The target is an outer membrane protein beta-barrel domain-containing protein from Chitinophagaceae. The site is a largely hydrophobic stretch of its strands, together with loops carrying aromatic residues and lysines.

Target sequence: MKMLLVASMLIGMNVNAQSTASGTDATKVVFFEVGGPGLISVNYDMRFGKTNDGFGFRAGFGGWSLKNSKLLLIPLGLNYITGKNGRDYFEVGAGSTIVSNSDKDPGDGPFKNSFGFISLGYRKQPVDGGYFFKAALVPVFGKGFFWPYYAGVGFGYAF

The starting design is an 89-residue minibinder that meets the site with two helices: SEEKKKELEKKLDEAIPEAVKVLVVVQITNFLMIFAYEEVVADDDDDDGDKKLKKLKKLFKKIQKIQFLLLKKAFLKVLKVLKEIKEAQ

Predicted complex (target, then binder):
């Protein structure tokens, strides 16, 4: 709850209604993420518009090996990013992770079954391409658990 | 003024990495809690399994209070700089 207020205040900073994107295609990102909705994952992220900011989506593929089970995670989400300098952005997002668990009867608990997530954080996403970085608070929730201070850090390349 | 805007942007450039460091530490701790939880759950042949799980959940709650305080401190610092930037416009 309190972190949503913080994120809302950050997003409330002015957003230029007319982007200075130079008429290029939508910005695309491939990134590796430690933590976040995929646990350890490789991800693709793209803006819906022909711009470096605004609404977009993410999709990924992650895995985790436990003593008696293997997890395959597919995080899918929507996000909105906003910023003033064409490089640093704040992100708000939400989605869910589809979990395939090799244990057919895994019970309740974190990450054993499909779950929802919210993302509140920061991106470095260069306009003309280059190294990408994100760090976010990623509350996760599902059957039998809620983890409000879960987080993720990602590195990759924007093009 | 231009000098004030440059000063505030420098403060923001310093505050964001601090918040990122807190997020990294928080997530390392979260992975440790995931590993500890899986170890306790996998050891259900132990007659004391429910007691261990209850103790572990109490410890996790205490750790999460610390995580919240660290996140609050770091994020409020970023928000303070953003407020100053808005007031300087």
């Amino acid at each position: 709850m309190k972190m949503l207020l913080v994120a809302s205040m950050l997003i409330g900073m002015n957003v230029n209604a007319q982007s200075t994107a130079s008429g290029t295609d939508a910005t695309k990102v491939v990134f590796f993420e430690v933590g976040g909705p995929g646990l350890i994952s490789v991800n693709y992220d793209m803006r819906f518009g022909k711009t470096n900011d605004g609404f977009g989506f993410r999709a990924g593929f992650g895995g985790w090996s436990l003593k008696n089970s293997k997890l395959l995670l597919i995080p899918l989400g929507l996000n909105y990013i906003t910023g003033k300098n064409g490089r640093d952005y704040f992100e708000v997002g939400a989605g869910s992770t589809i979990v395939s668990n090799s244990d057919k009867d895994p019970g309740d608990g974190p990450f054993k079954n499909s779950f929802g997530f919210i993302s509140l954080g920061y991106r470095k996403q260069p306009v003309d391409g280059g190294y990408f970085f994100k760090a976010a608070l990623v509350p996760v929730f599902g059957k039998g658990f809620f983890w409000p201070y879960y987080a993720g850090v990602g590195f990759g390349y924007a093009f | 003024s231009e000098e004030k805007k440059k000063e505030l942007e420098k403060k923001l450039d310093e505050a964001i990495p601090e918040a990122v460091k807190v997020l990294v530490v928080v997530q390392i701790t979260n992975f440790l809690m995931i590993f500890a939880y899986e170890e306790v759950v996998a050891d259900d042949d132990d007659d004391d399994g429910d007691k261990k799980l209850k103790k572990l959940k109490k410890l996790f709650k205490k750790i999460q209070k610390i995580q919240f305080l660290l996140l609050k401190k770091a994020f409020l610092k970023v928000l303070k700089v953003l407020k100053e930037i808005k007031e300087a416009q």

Every structure and effect on binding described here is computed, not measured. Changed residues are always the binder's, and the residues they touch are the target's.

The first design has valine in place of Phe35, which rests on target Trp64, and phenylalanine in place of Lys72, which has no lasting target contact. Predicted binding is about the same, so the starting design stays. Val35 only grazes Trp64, but binder Ile34 now reaches that ring, which may compensate.

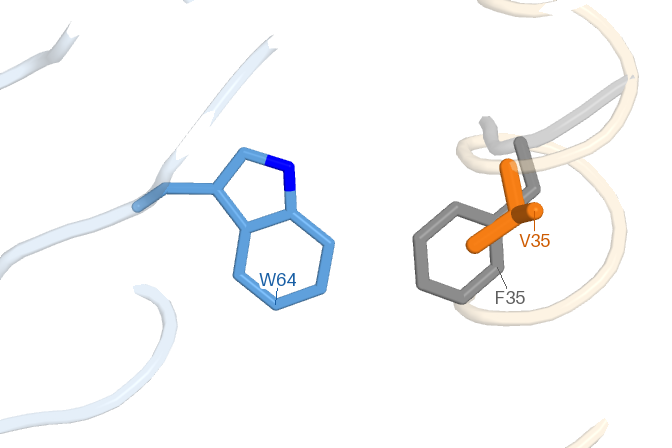
Valine in place of Phe35 beside target Trp64, with the old side chain gray, the new one orange and the target blue. Here and below, any dashes link polar atoms that lie close in one sampled model; the discussion ignores those that don't recur across predictions.

Next comes alanine in place of Pro17, a first-helix residue with no steady target partner. The result is a predicted gain, and the change is kept. Ala17 has no partner either, though binder Ile34 picks up Trp64. Proline lacks the backbone NH needed for helical hydrogen bonding, so the benefit probably comes from a more regular helix.

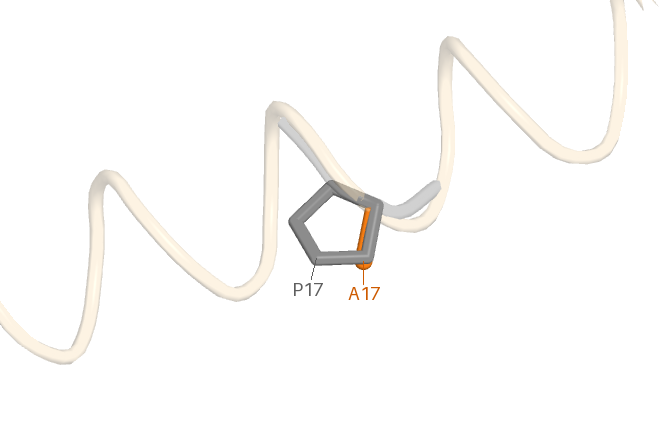
Alanine in place of Pro17, with no target residue near enough to draw.

On that background, a design puts phenylalanine in place of Leu12, which makes no consistent contact, and tyrosine in place of Phe68, which lies against target Tyr149. The modelled interaction gets stronger, and both changes carry forward. Phe12 reaches target Asp88 and Phe90, while Tyr68 stays on Tyr149. Binder Ile16 and Leu82 also settle onto Phe90, and binder Tyr37 onto Pro110. The cluster around Phe90 is a plausible cause, but neither change is tested alone.

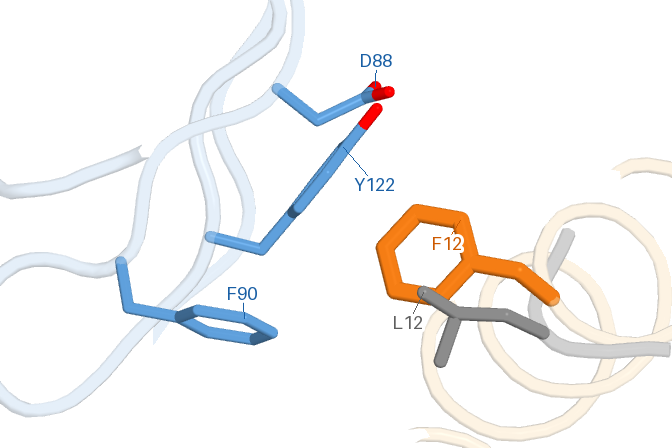
Phenylalanine in place of Leu12, with target Asp88, Phe90 and Tyr122.

Binder Leu23 covers target Ala135, Ala136 and Leu137, and binder Gln67 touches Tyr149. Glutamate in place of Leu23, with histidine in place of Gln67, gives a large predicted loss and is dropped. No reliable bound arrangement emerges. Burying a charge on those nonpolar strand residues is the likelier problem, although the histidine may contribute.

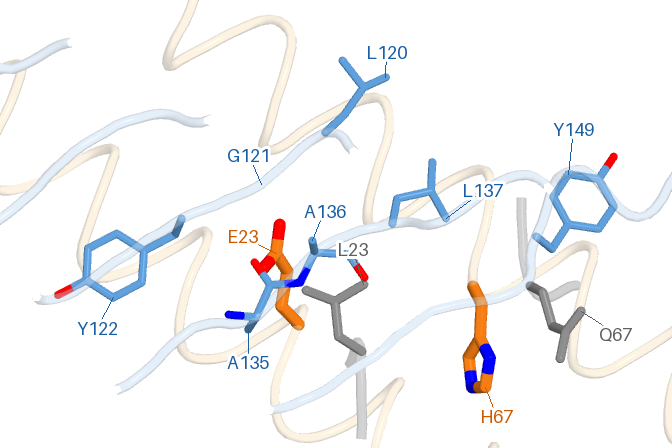
Glutamate in place of Leu23 and histidine in place of Gln67, with target residues including Ala135, Ala136, Leu137 and Tyr149.

Another design has leucine in place of Met33, which sits on target Trp147, and aspartate in place of Glu38, which sits on Leu66. Predicted binding holds level, and neither change is kept. Both partners are retained, Asp38 hydrogen-bonds to the backbone of target Lys67, and binder Phe60 meets Trp147. Extra contacts evidently need not add up to a predicted gain.

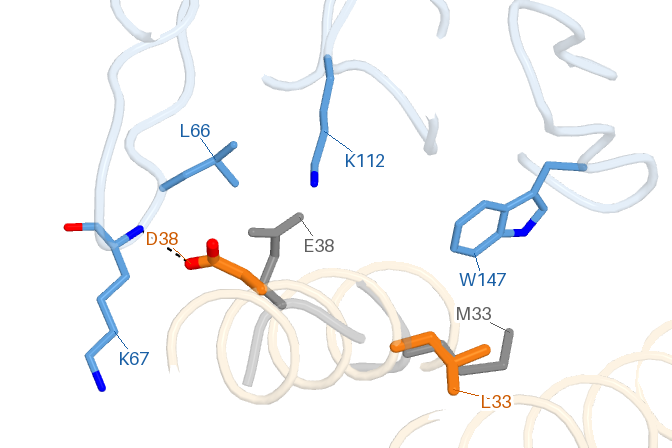
Aspartate in place of Glu38 and leucine in place of Met33, with target Leu66, Lys67, Lys112 and Trp147.

On the second helix, tryptophan goes in place of Gln64, which touches target Tyr149, and alanine in place of Leu82, which touches Phe90. The modelled interaction is essentially unchanged, so the best design so far stands. Trp64 of the binder spreads over target Trp147, Pro148 and Tyr149, and other contacts form at that end. However, binder positions 12, 16 and 82 all let go of Phe90, so gains at one end may offset losses at the other.

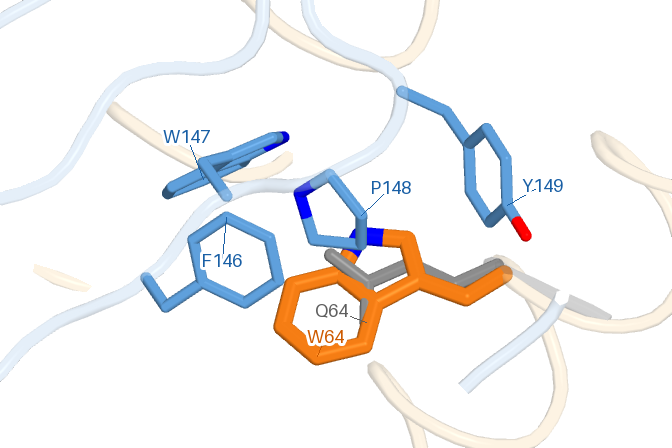
Tryptophan in place of Gln64, with target Phe146, Trp147, Pro148 and Tyr149 and the old binder overlaid on the new pose.

Binder Gln27 fits against target Gly35, Tyr150 and Ala151 and hydrogen-bonds to the Ala151 backbone, while binder Leu71 touches Leu137 and Tyr149. With leucine in place of Gln27 and phenylalanine in place of Leu71, the design is a far poorer predicted binder and is set aside. Leu27 touches Val34, Ala151 and Val153 but cannot form the hydrogen bond, and Phe71 keeps only Leu137. Either loss could matter.

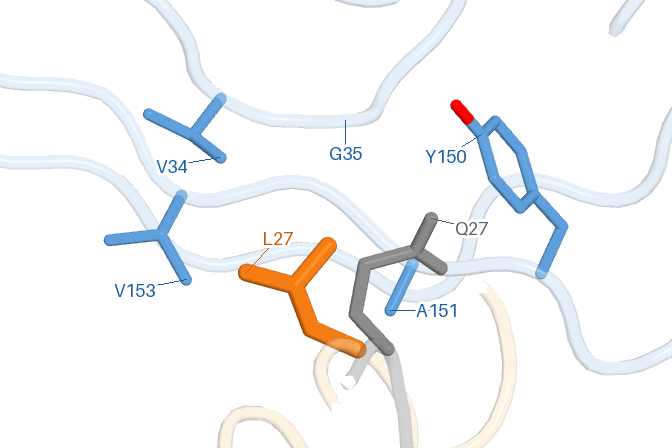
Leucine in place of Gln27, with target Val34, Gly35, Tyr150, Ala151 and Val153.

The same position is then tried with tyrosine in place of Gln27, alongside glycine in place of Ala42, which touches target Lys67. The modelled interaction gets much weaker, with no dependable pose, and both changes are discarded. Glycine may loosen the helix, but the two designs together suggest that glutamine's size and hydrogen bonding suit this spot.

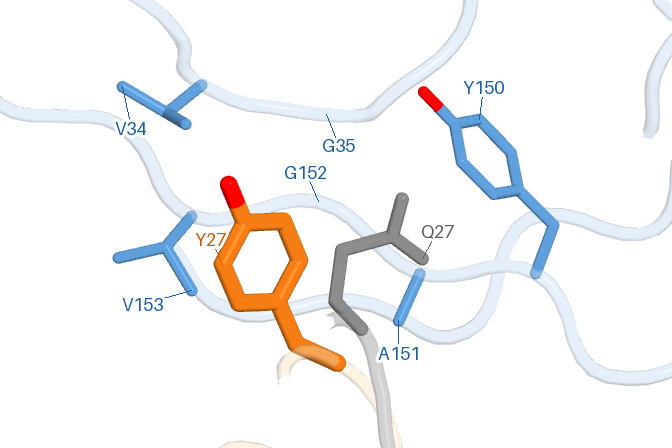
Tyrosine in place of Gln27, with target residues including Gly35, Tyr150 and Ala151.

Phenylalanine in place of Val26 enlarges a side chain that only brushes target Tyr149. It makes no real difference to predicted binding, and valine stays. The ring does lie against Tyr149, and binder Leu23 gains Ala151, so there seems to be room here but little reward for filling it.

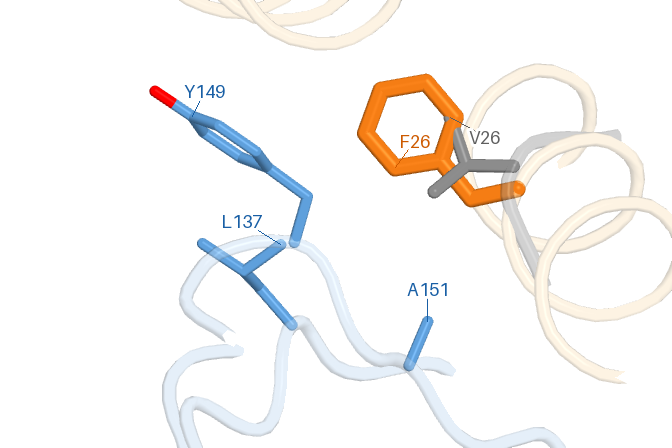
Phenylalanine in place of Val26, with target Leu137, Tyr149 and Ala151 and the old binder overlaid on the new pose.

A related design has tyrosine in place of Val26, beside target Tyr149, and valine in place of Leu82, on Phe90. A large predicted loss rules it out, and the binder cannot be placed with confidence. Since phenylalanine at 26 and alanine at 82 are tolerated in earlier designs, suspicion falls on burying the tyrosine hydroxyl, though valine, a weaker helix former, is not cleared.

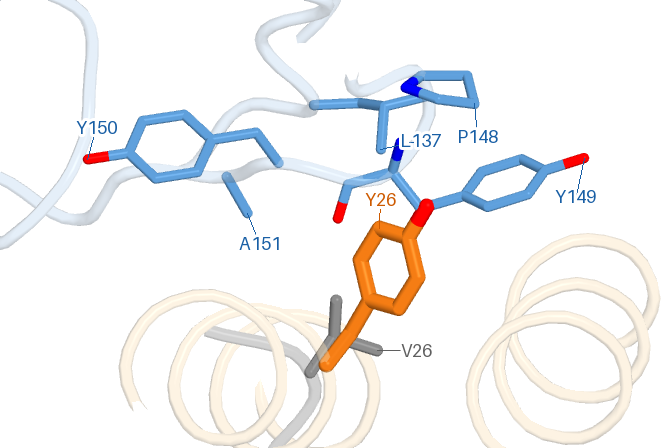
Tyrosine in place of Val26, overlaid on the earlier design's pose, with target residues including Leu137, Tyr149 and Ala151.

Binder Glu9 has no regular contact with the target. With isoleucine in place of Glu9, predicted binding stays much as it is, and the change is left out. Ile9 finds no steady partner either, presumably because it lies just outside the interface.

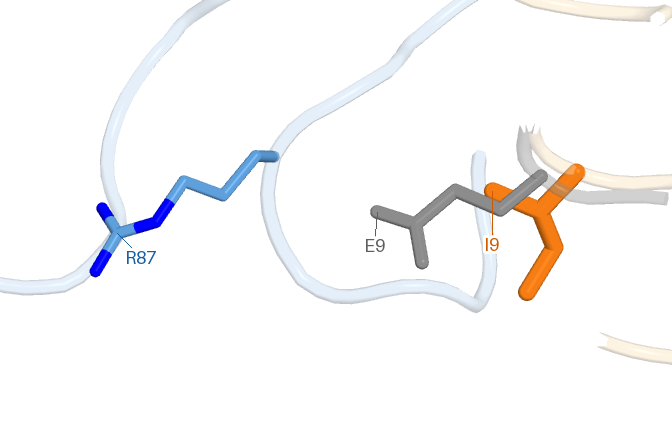
Isoleucine in place of Glu9, with target Arg87.

Binder Asn30 nestles against target Trp147 and Tyr150 and hydrogen-bonds to Trp147 and the Tyr149 backbone. Isoleucine in place of Asn30 makes a much poorer predicted binder, so asparagine stays. There is no trustworthy pose to inspect, but this change stands alone. The likely cause is that isoleucine supplies neither hydrogen bond, and its branched shape may also fit badly.

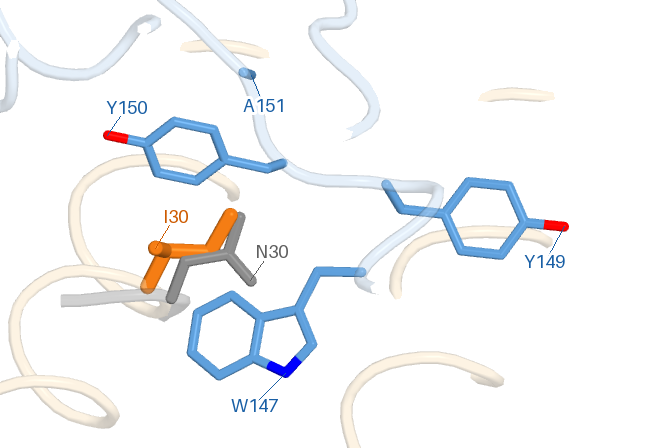
Isoleucine in place of Asn30, with target Trp147, Tyr149, Tyr150 and Ala151.

The next design has glutamate in place of Val41, which just skims target Lys112, and glycine in place of Leu79, which has no stable contact. It is a better predicted binder and becomes the best design so far. Glu41 forms a salt bridge with Lys112. Binder Val26 gains Tyr149 and binder Phe60 gains Trp147, while binder Tyr37 loses Pro110. The charge pair is the readiest explanation, but an indirect effect of the glycine cannot be excluded.

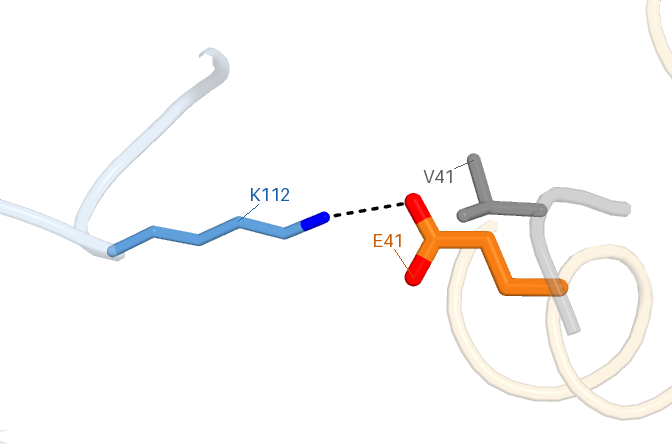
Glutamate in place of Val41, with target Lys112.

Isoleucine in place of Val20, which lies on target Phe133 and Ala135, is paired with aspartate in place of Glu41, the partner of Lys112. The modelled interaction hardly moves, and neither change is adopted. Ile20 adds Tyr122 and Asp41 keeps the salt bridge, suggesting that chemical class matters more here than exact length.

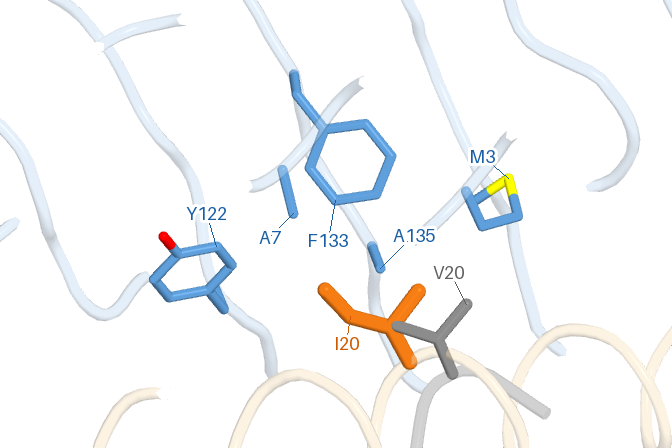
Isoleucine in place of Val20, with target residues including Tyr122, Phe133 and Ala135.

Binder Phe31 rests on target Val34, Gly35 and Trp64, and binder Gln64 on Tyr149. Tyrosine in place of Phe31, with isoleucine in place of Gln64, brings a predicted loss and is not kept. Tyr31 hydrogen-bonds to the backbone of target Gly35 and Leu39, and Ile64 still touches Tyr149. However, binder Val26 and Gln67 lose Tyr149, and binder Phe60 loses Trp147. Either change may shift the binder away from these aromatics.

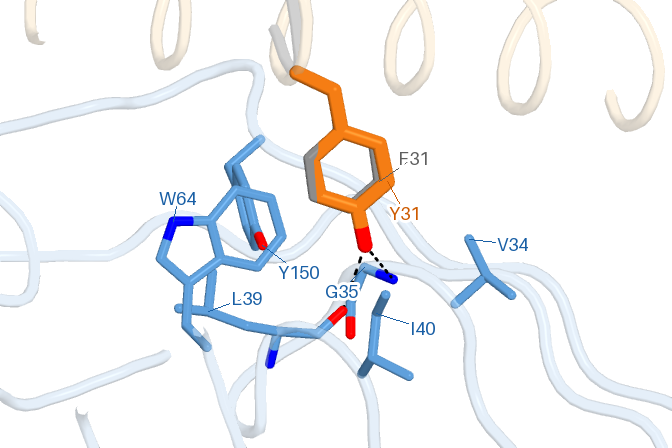
Tyrosine in place of Phe31, with target residues including Val34, Gly35, Leu39 and Trp64.

The best design overall carries Phe12, Ala17, Glu41, Tyr68 and Gly79. It is a far better predicted binder than the start, with a confidently modelled interface.

Final sequence: SEEKKKELEKKFDEAIAEAVKVLVVVQITNFLMIFAYEEVEADDDDDDGDKKLKKLKKLFKKIQKIQYLLLKKAFLKVGKVLKEIKEAQ

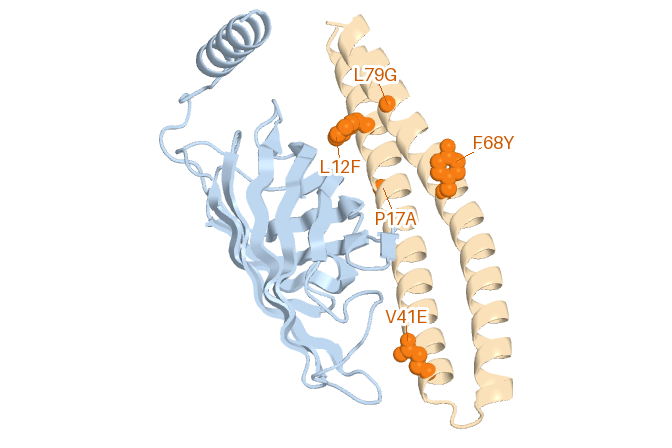
The final complex, with the target pale blue, the binder pale orange and side chains that differ from the start as orange spheres.

Against this target, the predictions favor a regular first helix with a hydrophobic face. Binder Phe12 and Ile16 sit by target Phe90, binder Val20 and Leu23 cover the strand around Ala135, and binder Phe31 and Ile34 meet target Trp64. Within that face they favor hydrogen-bonding amides: Asn30 most clearly, and probably Gln27. An acidic residue at binder position 41 suits target Lys112, while the second helix contributes Tyr68 and Leu71 against Tyr149, and Leu82 against Phe90.

The predictions argue against proline at binder position 17 and isoleucine at 30. With less certainty, because those changes come in pairs, they also disfavor a charge at 23, replacing Gln27, and tyrosine at 26 or 31. Adding bulk or contacts is not enough by itself to bring a predicted gain.